The target is an HNH endonuclease family protein from Corkvirinae, possibly a single domain of it.

Target sequence: MDRLEDYLVYDVSSPTGLRWAAHPSRNVRVGDVAMRSMRGGYYSGEFRGKKLRAHRVVYYLVHGVWPTQIDHIDGVRTNNNVLNLRPVSPNENQHNRKARGTQYRRGKWQAKITVGGKVIALGTYPTEADAHAAYLAAKKQHHPTAPERCYDTTRGLATPRETPSSRSEA

The starting design was a 71-residue minibinder: MIIDFEEFKKALITATLEEMEEIKEEALKAGYLGIYPFQDKKTGEYYALALNKNRGKIRKISKEEAERILQ

Backbone model:
Amino acid sequence: MDRLEDYLVYDVSSPTGLRWAAHPSRNVRVGDVAMRSMRGGYYSGEFRGKKLRAHRVVYYLVHGVWPTQIDHIDGVRTNNNVLNLRPVSPNENQHNRKARGTQYRRGKWQAKITVGGKVIALGTYPTEADAHAAYLAAKKQHHPTAPERCYDTTRGLATPRETPSSRSEA
Amino acid sequence: MIIDFEEFKKALITATLEEMEEIKEEALKAGYLGIYPFQDKKTGEYYALALNKNRGKIRKISKEEAERILQ
Repeated sequence: MDRLEDYLVYDVSSPTGLRWAAHPSRNVRVGDVAMRSMRGGYYSGEFRGKKLRAHRVVYYLVHGVWPTQIDHIDGVRTNNNVLNLRPVSPNENQHNRKARGTQYRRGKWQAKITVGGKVIALGTYPTEADAHAAYLAAKKQHHPTAPERCYDTTRGLATPRETPSSRSEA
Repeated sequence: MIIDFEEFKKALITATLEEMEEIKEEALKAGYLGIYPFQDKKTGEYYALALNKNRGKIRKISKEEAERILQ
């Protein structure tokens, strides 16, 4: 029986957070970036015919569990550093998605904001980070309050290839 | 016993494959994660140590694969 942890490994240096640790096919090398497809704004791939989202695999490989829903703390769905991932309830996650202000479409990221029930287009950007920044800037101008997560997006991000040290994980 | 991360990194440079099998278990207990290429001191062959939460594996790899991981 093939297990995910036999074939995949969490690696902070990977754009998706994942690398192959074993050869699932002839064209894949050990160390290659895994789950590089983009579906709905999330890095994705397949394993044994099952479609998986990279951030969910990252969380599983690090914590050993499959939460129902996992949120990206900084609001950037492509940032799969495990410290940027937290479990959320389905209701909480649905609320966060509706308030996100960015959408992946046709290979690009659209930014938009709703003001007084009207949707305002803010632009199309090559990365989610750029679109999210445009959304946050517009949000300051048009909404009376900002969500708390707007202020703490850089805290706790791990360095590339770093694992928690024995001192910090005791 | 929990292996210090600096000791673990030193072992990747100096150990034989047989020694790395034991060090793998210590690295798992320490909670280290990721993929770590090393060269068996005895044979000169290249391997990758892959560490996830509760499972470590050592697989033989090519020199080119080891170099790509290290970038």

The site on the target spanned strand residues L8–Y10, R19 and W20, helical residues E5, D6 and L61–H63, and loops including D11–V12, A21–H23 and R29–D32. Every structure and binding outcome here came from computation, and none from experiment. Each round made binder substitutions in the parent, the best design up to that point.

The first round combined K9→R, A50→V, R59→K and R68→N. K9 had no lasting contact, A50 grazed target A21, and R59 reached target A22 and the D6 backbone. R68 paired with target D32 but lay against the like-charged R29. The set was predicted to stabilize the complex and became the parent. V50 packed against target V9 and A21, K59 hydrogen-bonded to the A21 backbone, and N68 to D32, while R9 still made no regular contact. Binder I35 gained a backbone hydrogen bond to target D11. Fuller hydrophobic packing and relief of charge repulsion may both have helped.

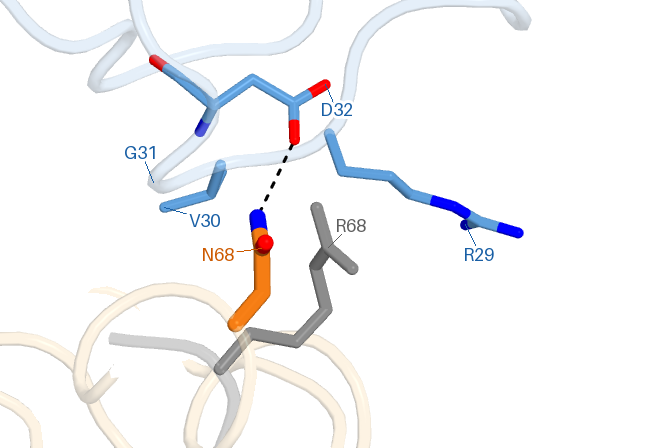
R68→N beside target R29, V30, G31 and D32, with the old side chain gray, the new one orange and target residues blue. Dashes in these pictures mark polar contacts in a single prediction; the text goes by what most predictions agree on, which may be fewer bonds.

Round two made F8→L, Y32→I and S62→T, all at positions without a persistent target contact. By the model, this variant was more likely to bind, and it was carried forward. The new side chains also stayed off the target, but binder N68 gained a hydrogen bond to the target V30 backbone, and the backbone of binder Q71 gained one to target R19. Any benefit was probably indirect.

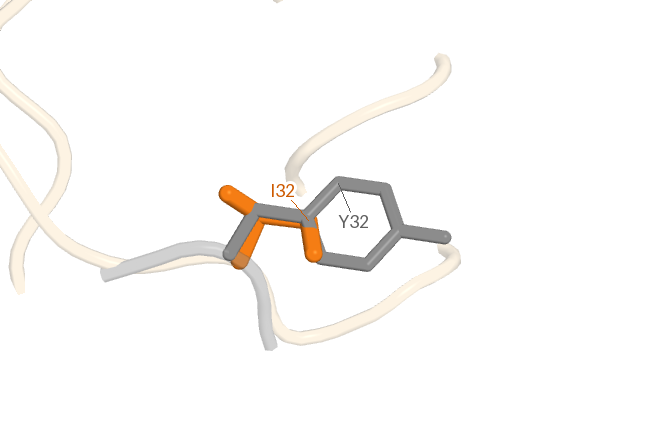
Y32→I, with no target residue near enough to be drawn.

Next came G34→K, V50→I, R55→E and Q71→W. G34 shared a backbone hydrogen bond with target Y10, V50 rested on target V9 and A21, R55 formed a salt bridge with target D6, and Q71 bonded to target R19. The substitutions were predicted to destabilize the complex severely and were dropped. No reliable binding mode emerged. A side chain at 34 may have crowded the strand pairing, and glutamate at 55 would have faced an acidic helix.

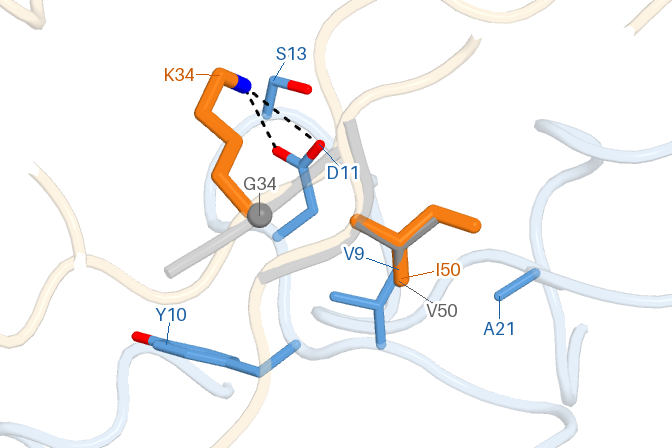
G34→K and V50→I near target V9, Y10, D11, S13 and A21.

Round four tried I35→L, I61→V and E65→Q. I35 lay against target V9 and R19 and bonded to D11, I61 touched target V30, and E65 hydrogen-bonded to target H23 and the V30 backbone while packing against R29. The model rated the variant much less likely to bind, so the parent stayed. L35 and V61 kept their packing, but the D11 bond disappeared, Q65 only brushed the loop, and the N68–V30 and Q71–R19 bonds to the target were lost. Even these conservative changes apparently weakened the polar network.

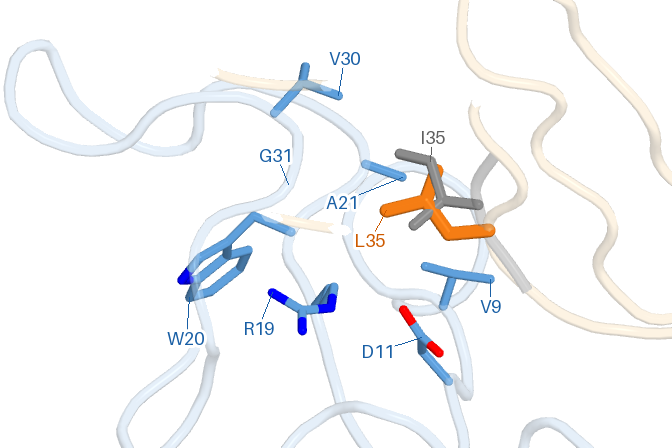
I35→L among target V9, D11, R19, W20, A21, V30 and G31.

I35→T, I61→M, E65→W and N68→F followed. The first three positions held the contacts just described, and N68 hydrogen-bonded to target R29, D32 and the V30 backbone. Strong destabilization was predicted, and the set was discarded. The model could not place this binder with confidence. Aromatic residues at 65 and 68 probably could not replace the hydrogen bonds to the loop, and threonine offered less hydrophobic surface at 35.

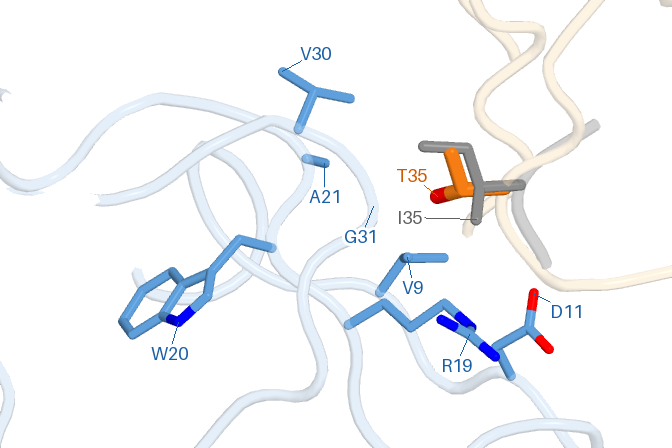
I35→T, overlaid on the parent's pose, near target V9, D11, R19 and A21.

Round six introduced R9→K, N52→T and K53→E. In this parent, R9 had come to form a salt bridge with target D11 and to touch V12. N52 hydrogen-bonded to the backbone of target E5 and L8 and packed against V9, and K53 leaned on target H63. Binding became far less likely, by the model, and none of the changes was kept. K9 preserved the salt bridge, though near the positive target R19. T52 lost regular contact, E53 only skimmed target L61 and V62, and binder L33 left V62. Threonine plausibly lacked the reach and paired donor and acceptor of the asparagine amide.

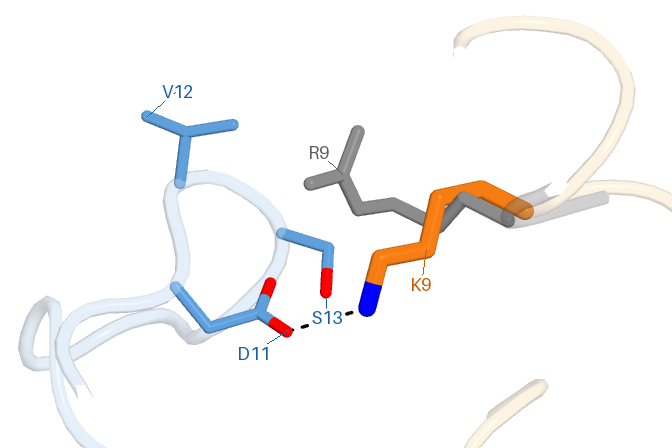
R9→K next to target D11, V12 and S13.

In round seven, N52→I, I61→V and E65→D replaced the residue bonded to the target E5 and L8 backbone and two that met target V30. The trio was predicted to destabilize the complex greatly and was set aside. Its placement was too uncertain to assign contacts. An isoleucine side chain cannot hydrogen-bond, and the shorter aspartate may have fallen short of target H23.

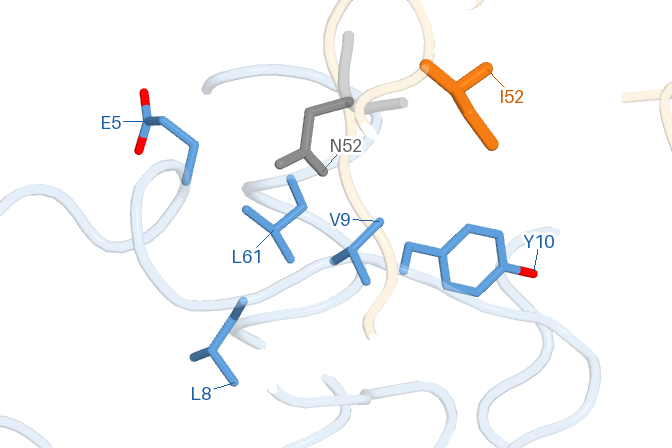
N52→I, superposed on the parent's pose, with target E5, L8, V9, Y10 and L61.

Round eight combined N52→I with E65→M, N68→H and Q71→D, at positions bonded to the target's E5–L8 backbone, its H23 and R29–D32 loops, and R19. This variant was much less likely to bind, by the model, and the parent remained. No dependable arrangement was found. Removing polar side chains at both 52 and 65 probably loosened separate parts of the interface at once.

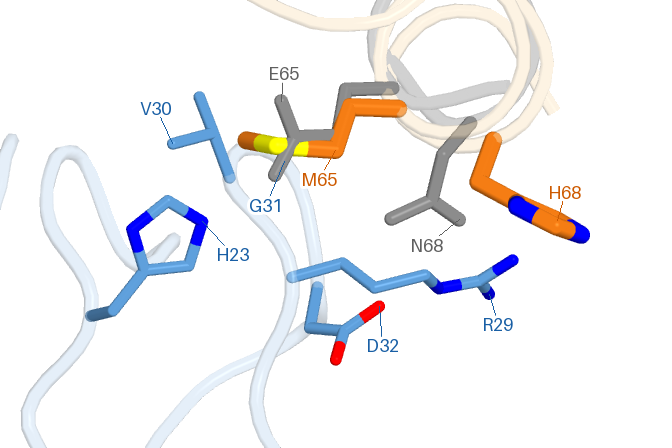
N68→H and E65→M, placed on the parent's pose, beside target H23 and R29–D32.

The ninth round made I35→Y, K53→L, I61→W and E65→W. I35 had covered target V9 and R19, K53 had touched target H63, and I61 and E65 had shared target V30. A large loss of stability was predicted for the complex, and the substitutions were abandoned. The model settled on no convincing binding mode, perhaps because the bulky rings overfilled the space around V9 and V30.

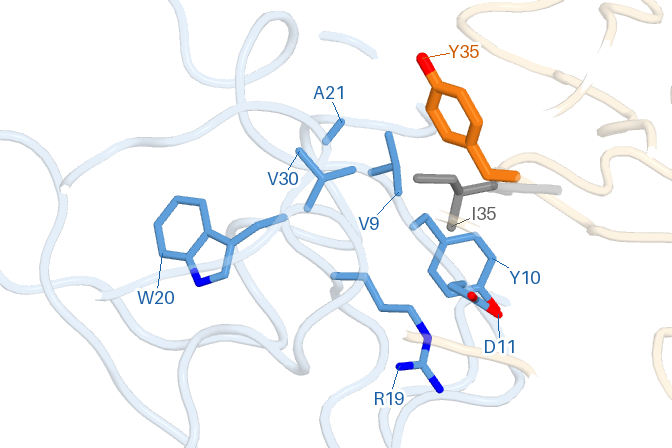
I35→Y with target V9, Y10, D11, R19, W20, A21 and V30.

R9→E, N52→P and R55→Q then altered the residues that formed salt bridges with target D11 and D6, along with the asparagine bonded to the target backbone. The model judged binding far less likely, leaving the parent in place. E9 and Q55 made no lasting contact, P52 merely grazed target E5 and V9, and binder V50 lost V9. New hydrogen bonds from binder K53 and N68 evidently did not compensate. Losing the charge pairs and the amide together was the likely cause.

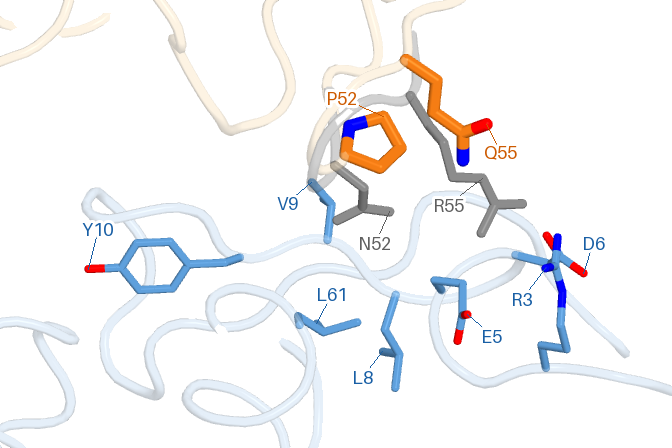
N52→P and R55→Q near target R3, E5, D6, L8, V9 and L61.

Round eleven tested I35→L, N52→F, K53→M and E65→L. The old residues had met target V9, R19 and D11, the E5 and L8 backbone, H63, and H23 and V30, respectively. Together the changes were predicted to destabilize the complex sharply, and they were not retained. The binder had no trustworthy placement. Added hydrophobic surface seemingly could not stand in for side-chain hydrogen bonds.

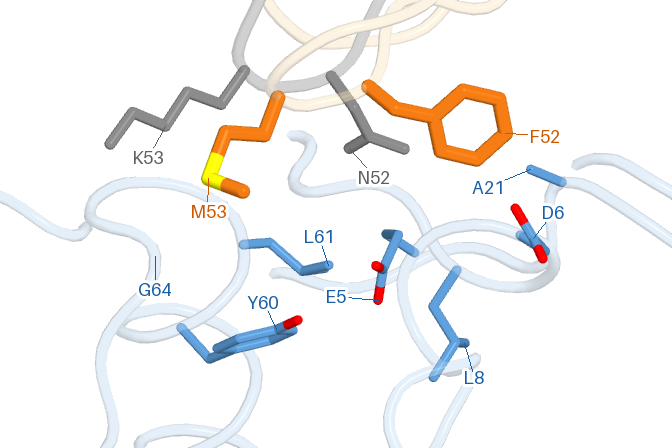
N52→F and K53→M near target E5, D6, L8, Y60, L61 and G64.

Round twelve brought L33→R, L51→F, N52→H and I61→V. L33 sat against target Y10 and V62, L51 brushed target V9, N52 held its backbone bonds, and I61 touched target V30. By the model, the result was far less likely to bind, and it was rejected. Its position on the target remained uncertain. Arginine probably suited the hydrophobic Y10–V62 patch poorly, and histidine may not have reproduced the geometry of asparagine.

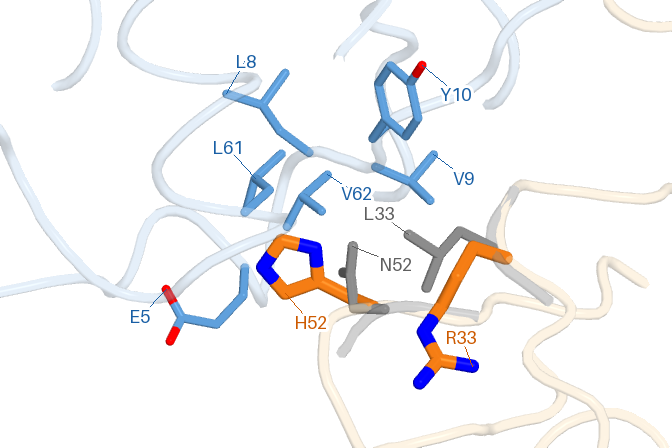
N52→H and L33→R, overlaid on the parent's pose, with target E5, L8, V9, Y10, L61 and V62.

In round thirteen, R55→K accompanied three reversions, I32→Y, T62→S and N68→R. I32 and T62 were off the target, R55 paired with target D6, and N68 bonded to the target R29–D32 loop. The set was predicted to destabilize the complex, and the parent was kept. K55 lost the salt bridge. R68 formed one with D32, but gave up the V30 backbone bond and again sat beside R29, while Y32 and S62 stayed out of contact. The changes at 55 and 68 were plausible causes, though neither was tested alone.

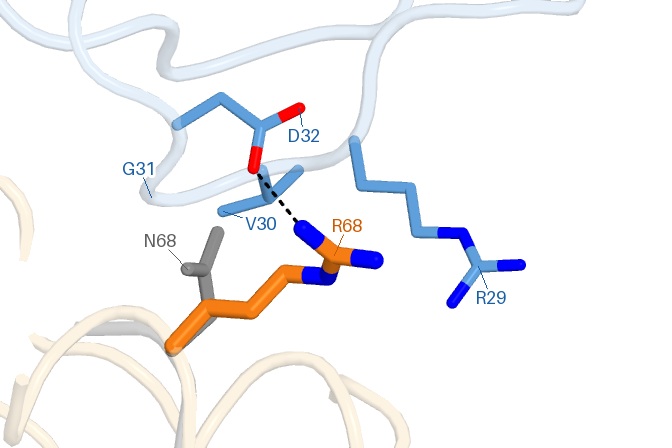
N68→R beside target R29, V30, G31 and D32.

Round fourteen made L33→F, Y36→F, Q39→K and K42→E. Of these, only L33 had regularly touched the target, at Y10 and V62. This variant was more likely to bind, by the model, and became the parent. F33 met the same residues, and the others remained out of contact. A phenyl ring may have covered the patch better, but the contacts alone did not explain the gain.

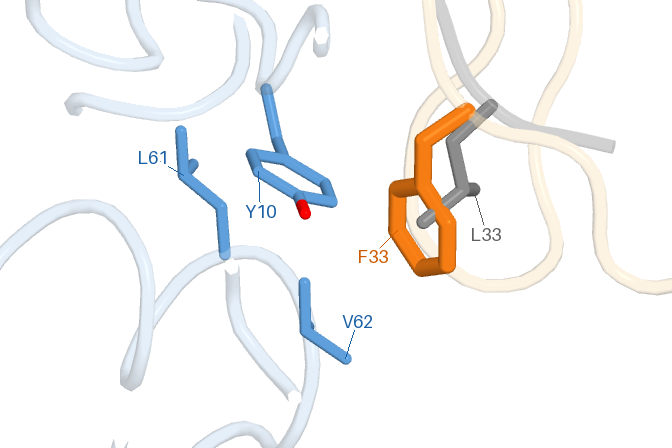
L33→F with target Y10, L61 and V62.

Round fifteen tried N52→R, K59→E and I69→Y. N52 bonded to the target E5 and L8 backbone, K59 to that of target A21, and I69 lightly touched target R19, V30 and G31. The model predicted a greatly destabilized complex, and the parent stood. No credible binding mode was obtained. Arginine may have been too long for the asparagine's place, and glutamate could not donate the hydrogen bond that K59 had.

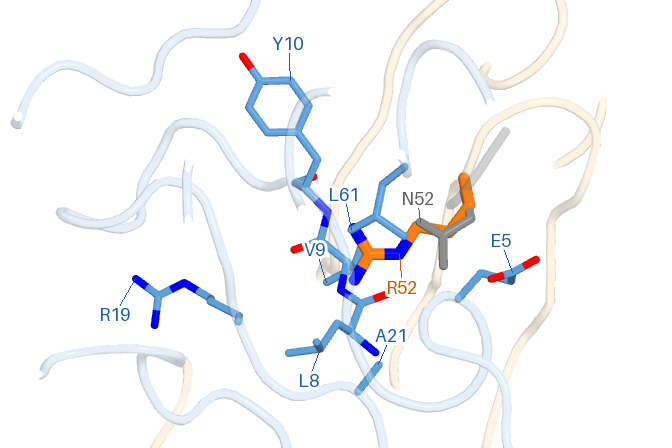
N52→R, superposed on the parent's pose, near target E5, L8, V9, Y10 and L61.

The best design came from round fourteen and carried the substitutions of rounds one, two and fourteen. It had a confidently modelled interface and was predicted to be far more likely to bind than the start.

Final sequence: MIIDFEELRKALITATLEEMEEIKEEALKAGIFGIFPFKDKETGEYYALVLNKNRGKIKKITKEEAENILQ

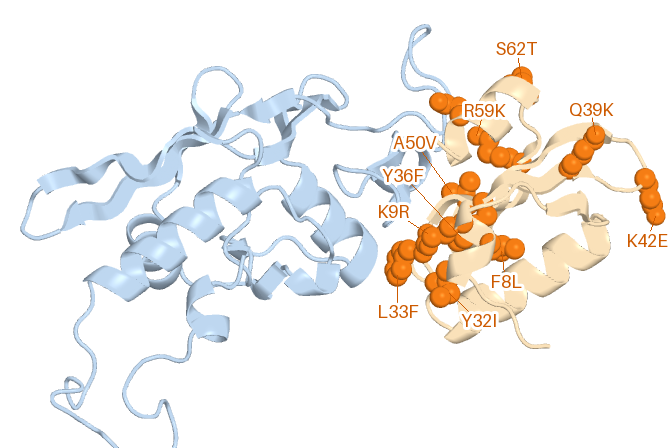
The final complex, with the target pale blue, the binder pale orange and side chains that differ from the start as orange spheres.

For this target, the predictions favored a hydrophobic center surrounded by well-placed polar groups. In the center, binder G34 and I35 bonded through their backbones to target Y10 and D11, I35 and V50 covered target V9 and A21, and F33 lay on target Y10 and V62. Around it, the favored side chains were asparagine at 52 for the target E5 and L8 backbone, arginines at 9 and 55 for target D11 and D6, and lysines at 53 and 59 for target H63 and the A21 backbone. Glutamate at 65 and neutral asparagine at 68 held target H23, V30 and D32.

Every variant that replaced N52, I35 or E65 fared far worse in the model, although substitutions always came in groups, so no single one could be blamed. The predictions argued against swapping hydrogen-bonding side chains for hydrophobic ones, adding bulk near target V9 and V30, removing the positive charges facing target D6 and D11, and placing arginine beside target R29.